# Substitutions in a minibinder against an RCK C-terminal domain-containing protein

The target is an RCK C-terminal domain-containing protein.

Target sequence: MDVIESDLPGVGKKHEVELGDGQVLVIVTHNTGQRELYLKPDADADSEKLLELSDRMARMVGTILEGAYFQPVESEHVETMLTEGTLLEWYAVDDSSPLVGETLASAQVGRETGVTVVAIQRGEDVLSAPDSGTELQAGDTLVVVGDRESCNAFETLLTGEETEE

Starting binder: SRELRREHRYLLRRFSRLIDEIEENYEEYGMSRREAEYYVKRYKIIRLASRNSSEDNYPMYMRIMRMILRFMIEKYGVNV

Backbone model:
């Protein structure tokens, strides 16, 4: 089962994708970025237009179809979302962070953000379930659990800057 | 409790199998090498933290490991 690609001079590219039961999905990607989708009931049939998508909508639909629809983050946070909106995230503490020299208690991490710090990676060591009196140091990586809102609040606390999301 | 320690140990073993499966067979699940390395590095940290934790924290780490196991099944079909 193949995808057949063709150039359409002056227009863009065409892809033909065989579906189940002999149907063929035809996708025309225009040089403008617009997509047109057609369906052939079988490989020998005339195509029938299904819909048109702007470039933006095509990228969104494609993301949904491949099962990756959630806002892409700048890094490869492929594990950012766990089940039911819970996130597990790693945050580096750089030397400019307001949290350097604070403890989890003195910075009120739990109260201010709602996250749980489940581990601190410090060099080759991992501090599991750090208590609230554990001092945070530059070079630490904090492993936190929380929902998106809580993790955003934590990142703001960690950097001292508001984070878009 | 003795039952809690057994459950924690069982879950750690299953979590270790997940890490090994990703590290060895990631192509079978549609992961790139970079994605697999990302997961393995991070999940090894969780495993180490869970293994070294006191019993009072086992429920927390067990919840985290279960969530990760479910995520990997749902996103990639990795079922160990």
């Amino acid at each position: 089962m193949d995808v057949i690609e063709s150039d359409l001079p002056g227009v863009g590219k065409k892809h033909e994708v065989e579906l189940g039961d002999g149907q063929v999905l035809v996708i025309v990607t225009h040089n403008t970025g617009q997509r047109e989708l057609y369906l052939k009931p079988d490989a020998d049939a005339d195509s029938e237009k299904l819909l048109e998508l702007s470039d933006r909508m095509a990228r969104m639909v494609g993301t949904i179809l491949e099962g990756a629809y959630f806002q892409p983050v700048e890094s490869e946070h492929v594990e950012t979302m766990l089940t039911e909106g819970t996130l597990l995230e790693w945050y580096a503490v750089d030397d400019s962070s307001p949290l350097v020299g604070e403890t989890l208690a003195s910075a009120q991490v739990g109260r201010e953000t709602g996250v749980t710090v489940v581990a601190i990676q410090r060099g080759e060591d991992v501090l599991s379930a750090p208590d609230s009196g554990t001092e945070l140091q530059a070079g630490d990586t904090l492993v936190v659990v929380g929902d998106r809102e809580s993790c955003n609040a934590f990142e703001t606390l960690l950097t001292g800057e508001e984070t878009e999301e | 409790s003795r039952e809690l320690r057994r459950e924690h140990r069982y879950l750690l073993r299953r979590f270790s199998r997940l890490i090994d499966e990703i590290e060895e067979n990631y192509e079978e699940y549609g992961m790139s090498r970079r994605e697999a390395e990302y997961y393995v590095k991070r999940y090894k940290i969780i495993r180490l933290a869970s293994r070294n934790s006191s019993e009072d924290n086992y429920p927390m780490y067990m919840r985290i490991m279960r969530m990760i196991l479910r995520f990997m099944i749902e996103k990639y079909g990795v079922n160990v």

All structures and outcomes here come from computational predictions of the binding interface, not from measurements.

## Step 1: I46T

Binder Ile46, in helix 2, rests against target Trp90, and I46T makes it smaller and more polar. The predicted verdict is greatly reduced binding.

The variant cannot be placed reliably on the target. Threonine probably offers too little hydrophobic surface to cover the tryptophan ring, and Ile46 stays.

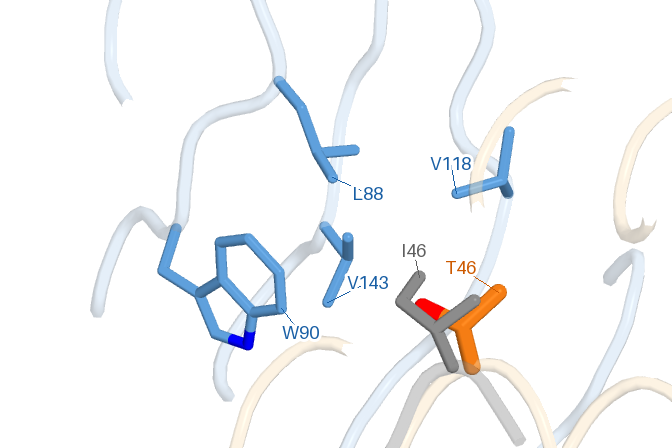
I46T overlaid on the earlier pose, with the old side chain gray, the new one orange, and target Leu88, Trp90, Val118 and Val143 blue. Only one of the repeated predictions is pictured each time, with dashes for its possible hydrogen bonds; only those that persist from model to model count as bonds in the text.

## Step 2: R70N

In binder helix 3, R70N shortens and neutralizes an arginine that leans on target Thr83. The variant is predicted to bind about as well as the starting design.

Asn70 makes no lasting contact, which suggests that the arginine contributes little. The substitution is not kept.

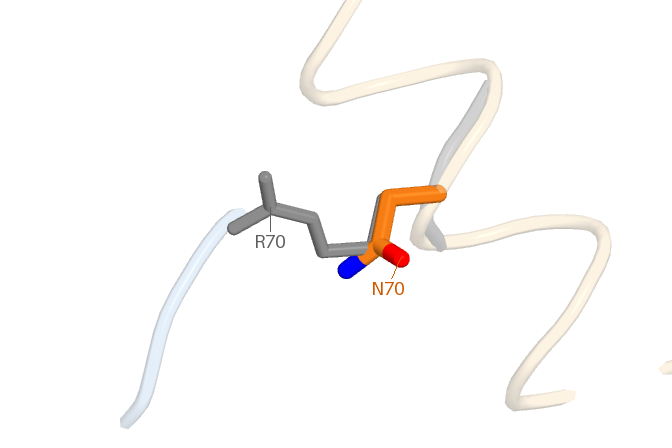
R70N, with no target residue near enough to draw.

## Step 3: N52Q

Asn52, in binder helix 2, only grazes target Ser128, and N52Q lengthens it by one methylene. This variant is predicted to bind far more tightly than the starting design and becomes the best design so far.

Gln52 hydrogen-bonds to target Ser128 and the backbone of target Val126. The binder shifts, and its Tyr61 also settles against Ser128. The extra length probably brings the amide within reach of these partners.

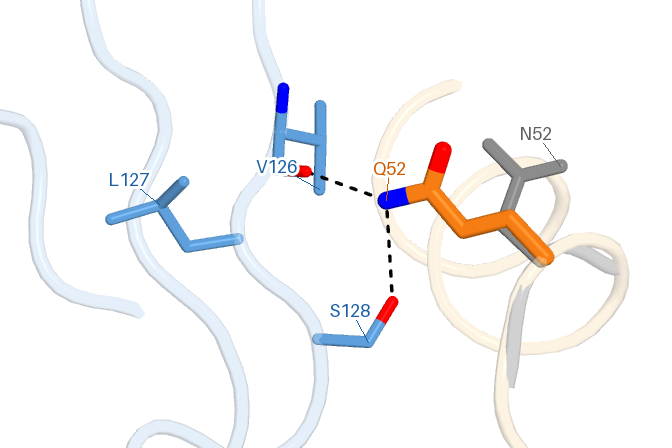
N52Q beside target Val126, Leu127 and Ser128.

## Step 4: E35L

E35L puts leucine in place of a glutamate in binder helix 2 that has no consistent target partner. Once it is made, the modelled interaction is strengthened, so E35L is carried forward with N52Q.

Leu35 brushes target Thr63, Ala68 and Val78. This largely nonpolar patch likely suits a hydrocarbon side chain better than a charged one.

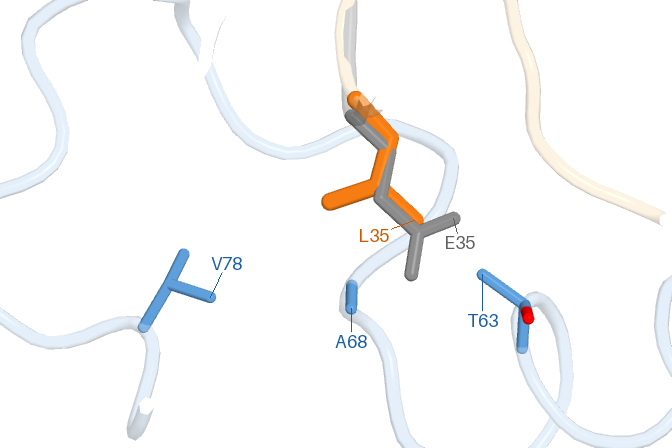
E35L with target Thr63, Ala68 and Val78.

## Step 5: A49G

Binder Ala49, in helix 2, hydrogen-bonds through its backbone to target Ser128. Removing its methyl group with A49G seems to diminish predicted affinity sharply.

The backbone bond survives, but binder Gln52 loses its own bond to Ser128. Alanine may supply a close fit and a helical stability that glycine lacks, and it is retained.

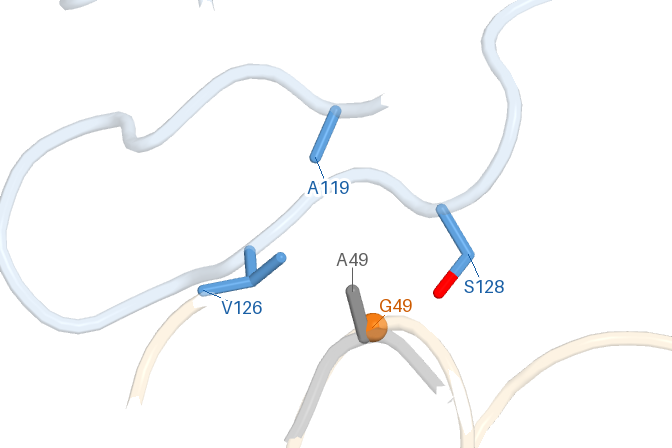
A49G facing target Ala119, Val126 and Ser128.

## Step 6: Y76E

Tyr76, in binder helix 3, makes a backbone hydrogen bond to target Arg59, and Y76E trades its ring for an acidic side chain. The computed verdict is much weaker binding, so Tyr76 remains.

Glu76 has no stable contact and the binder moves, breaking the hydrogen bonds from its Ala49 and Gln52 to the target. The ring may help hold the binder in the orientation those distant bonds need.

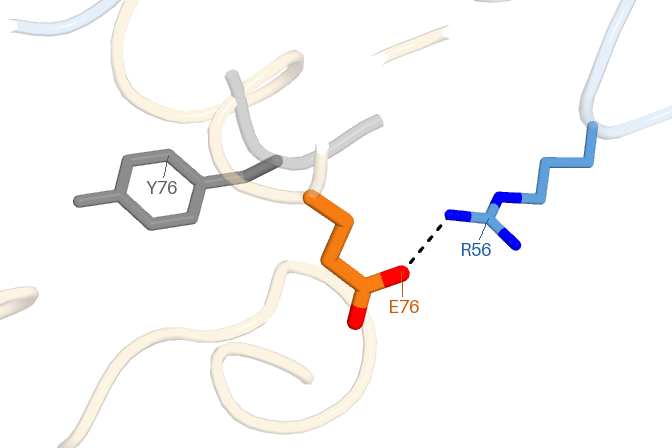
Y76E near target Arg56.

## Step 7: I45A

I45A trims an isoleucine in binder helix 2 that lies against target Gln121 and Val126. The variant is expected to bind far worse than the best design so far and is dropped.

Ala45 reaches only Gln121. The pose changes, with binder Gln52 and Tyr61 losing interactions with target Ser128, and binder Phe71 leaving target Met81. Isoleucine's bulk probably seats the helix against Val126.

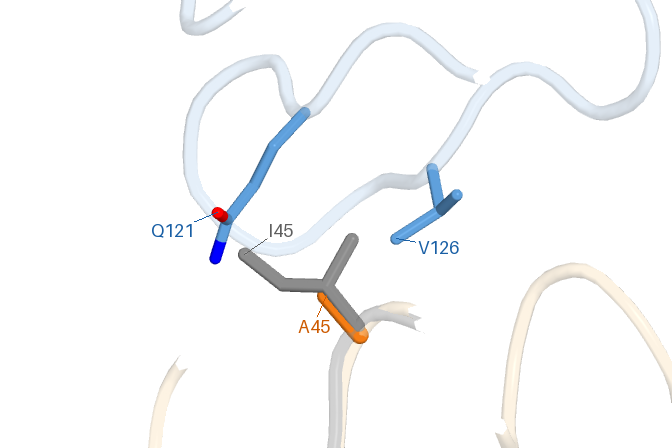
I45A with target Gln121 and Val126.

## Step 8: M60Q

Binder Met60, in helix 3, contacts target Val118 and Ala129, and M60Q makes it polar at a similar length. This variant is predicted to bind less tightly than the best design so far and is set aside.

Gln60 merely skims Val118. Binder Glu74 gains a backbone hydrogen bond to target Arg59, while binder Phe71 loses target Met81. An amide likely matches the nonpolar surface at Val118 less well than methionine does.

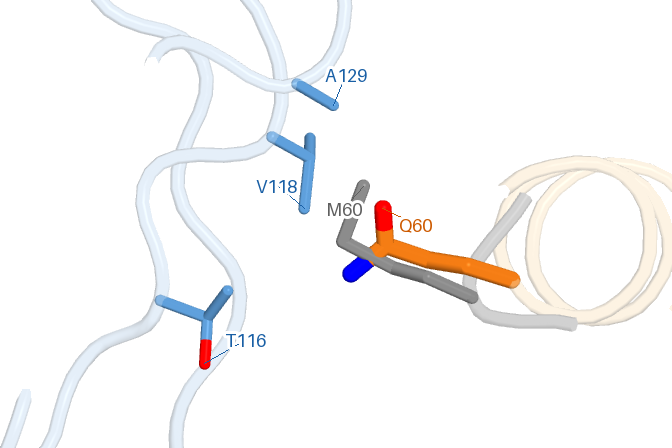
M60Q beside target Thr116, Val118 and Ala129.

## Step 9: A49L

A49L enlarges binder Ala49, the helix 2 residue whose backbone bonds to target Ser128. With this substitution, the modelled interaction is severely undermined.

No dependable arrangement of the complex emerges. Together with the glycine result, this suggests a snug site where a methyl group fits and leucine crowds the target. Ala49 stays.

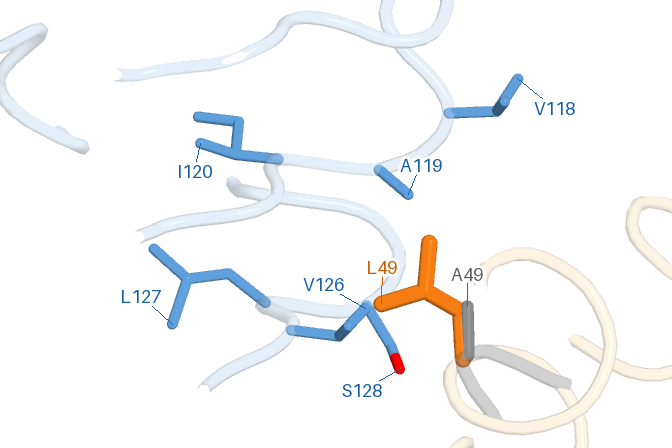
A49L overlaid on the earlier pose, among target Val118, Ala119, Ile120, Val126, Leu127 and Ser128.

## Step 10: S53Q

Ser53, in the binder loop after helix 2, lightly contacts target Ser128. S53Q, which installs a longer polar side chain, appears to lower predicted affinity greatly and is discarded.

Gln53 keeps that light contact, and binder Tyr38 and Tyr61 pick up target Val73 and Val118, respectively. However, binder Ala49 and Tyr61 lose interactions with Ser128, and binder Gln52 loses its bond to target Val126. The larger residue probably disturbs this neighbouring network.

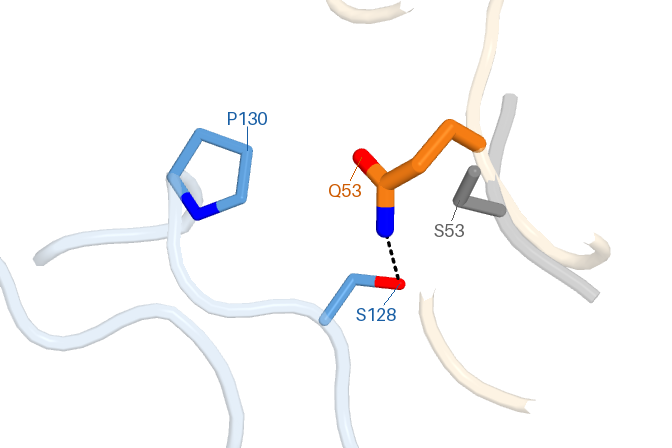
S53Q near target Ser128 and Pro130.

## Step 11: Y43H

Tyr43, in binder helix 2, just reaches target Thr80, and Y43H gives it a smaller ring. The predicted verdict is improved binding, and Y43H joins N52Q+E35L in the best design so far.

His43 has no persistent contact with the target, so the contacts do not explain the gain.

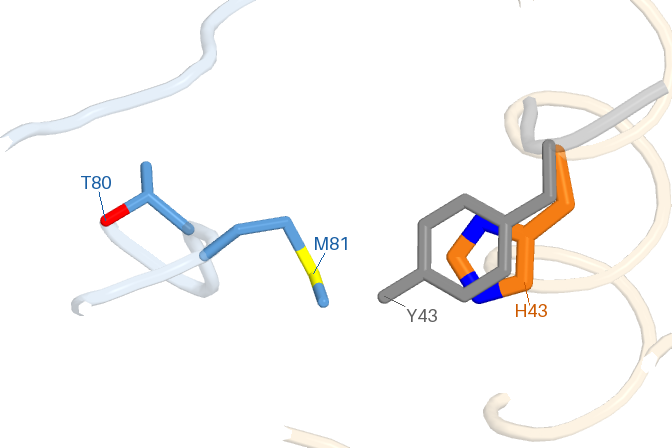
Y43H with target Thr80 and Met81.

## Step 12: S32Y

Binder Ser32, in the loop before helix 2, nestles against target Tyr69 and hydrogen-bonds to its backbone. The bulkier S32Y variant is predicted to bind far worse and is not kept.

Tyr32 finds no regular partner, the pose shifts, and binder Met67 parts from target Thr86. Tyrosine also has a hydroxyl, but probably holds it too far out to replace serine's.

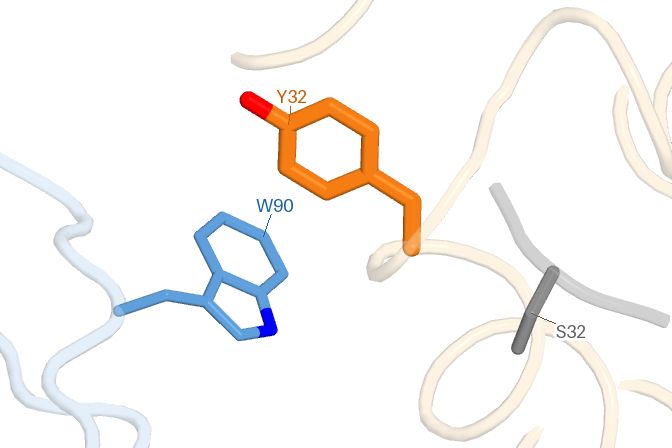
S32Y near target Trp90.

## Step 13: Y29Q

Y29Q replaces a tyrosine in binder helix 1, in glancing contact with target Arg59, with glutamine. This variant is computed to bind much less tightly than the best design so far, so Tyr29 remains.

Gln29 makes no sustained contact. As the binder shifts, its Ser32 lets go of target Tyr69 and its Tyr61 leaves target Ser128. The ring may brace the nearby loop despite contacting the target so little.

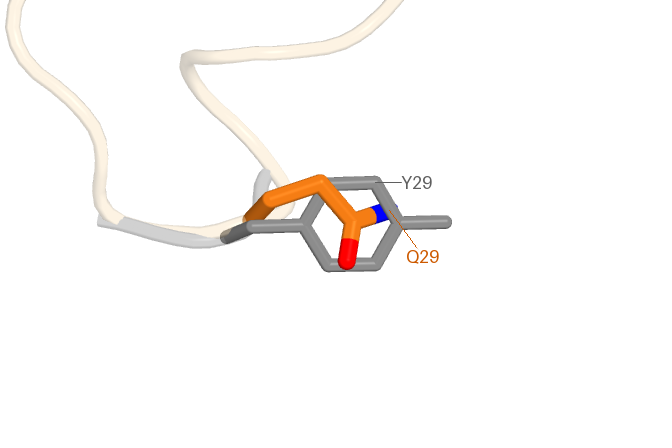
Y29Q, with no target residue in drawing range.

## Step 14: E28R

Glu28, in binder helix 1, grazes target Arg56, and E28R reverses its charge. Once it is made, the modelled interaction is roughly preserved, and the best design so far stands.

Arg28 brushes target Arg56 and Met60, while binder Ser32 loses its hydrogen bond to target Tyr69. The tolerance suggests that charge matters little at this position.

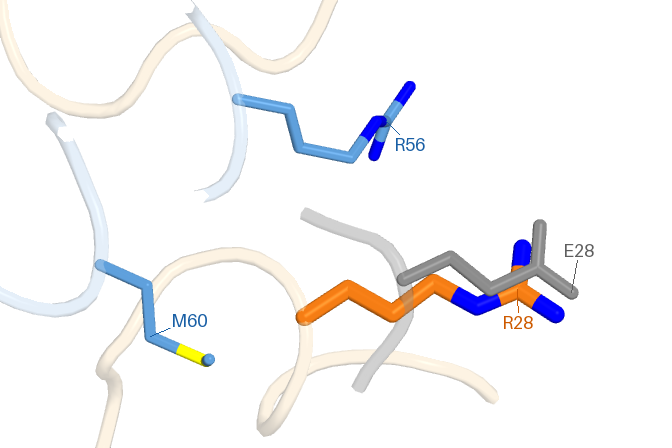
E28R with target Arg56 and Met60.

## Step 15: M60F

Binder Met60, in helix 3, now rests on target Val118. Making it aromatic with M60F seems to diminish predicted affinity, so methionine stays.

Phe60 contacts target Thr116 and Val118, and binder Tyr61 also presses against Val118. Yet binder Ile64 loses Val118, and binder Asn57 loses target Ala129. Since glutamine also fares worse, the site probably favors a side chain that is both nonpolar and flexible.

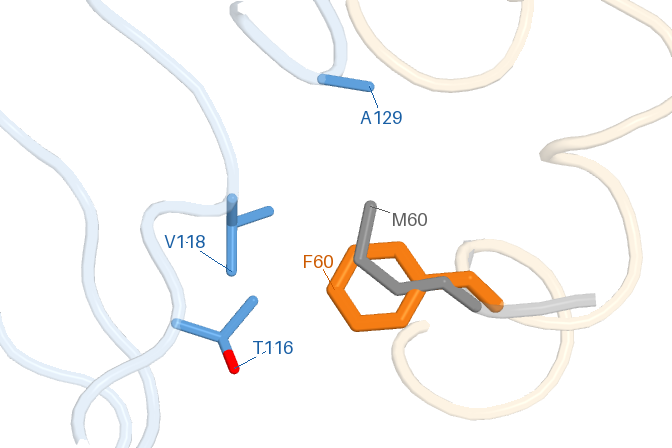
M60F beside target Thr116, Val118 and Ala129.

## The resulting design

The best design overall is E35L+Y43H+N52Q. It is predicted to bind far better than the starting design, and its interface is modelled with confidence.

Final binder: SRELRREHRYLLRRFSRLIDEIEENYEEYGMSRRLAEYYVKRHKIIRLASRQSSEDNYPMYMRIMRMILRFMIEKYGVNV

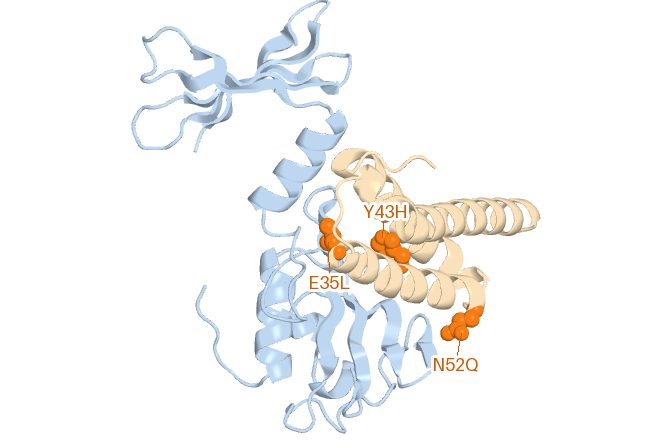
The final complex, with the target pale blue, the binder pale orange and the E35L+Y43H+N52Q side chains as orange spheres.

## What this target wants from a binder

The predictions favor hydrophobic side chains laid across the target's strands. Binder Ile45 covers target Gln121 and Val126, binder Ile46 meets target Trp90, and the binder's flexible Met60 fits against target Val118. Binder Tyr61, Ile64, Met67, Ile68 and Phe71 extend this surface, although no substitution tests them.

Around target Val126 and Ser128, the models favor precise spacing in the binder: alanine at 49, glutamine at 52 for hydrogen bonding, and a small serine at 53. Toward target Ala68 and Tyr69, they favor a nonpolar Leu35 and a compact, hydrogen-bonding Ser32 on the binder.

The predictions argue against shrinking binder Ile45 or Ile46, resizing Ala49, enlarging Ser32 or Ser53, and making position 60 polar or aromatic. They also favor keeping binder Tyr29 and Tyr76, whose modest direct contacts understate the predicted cost of replacing them.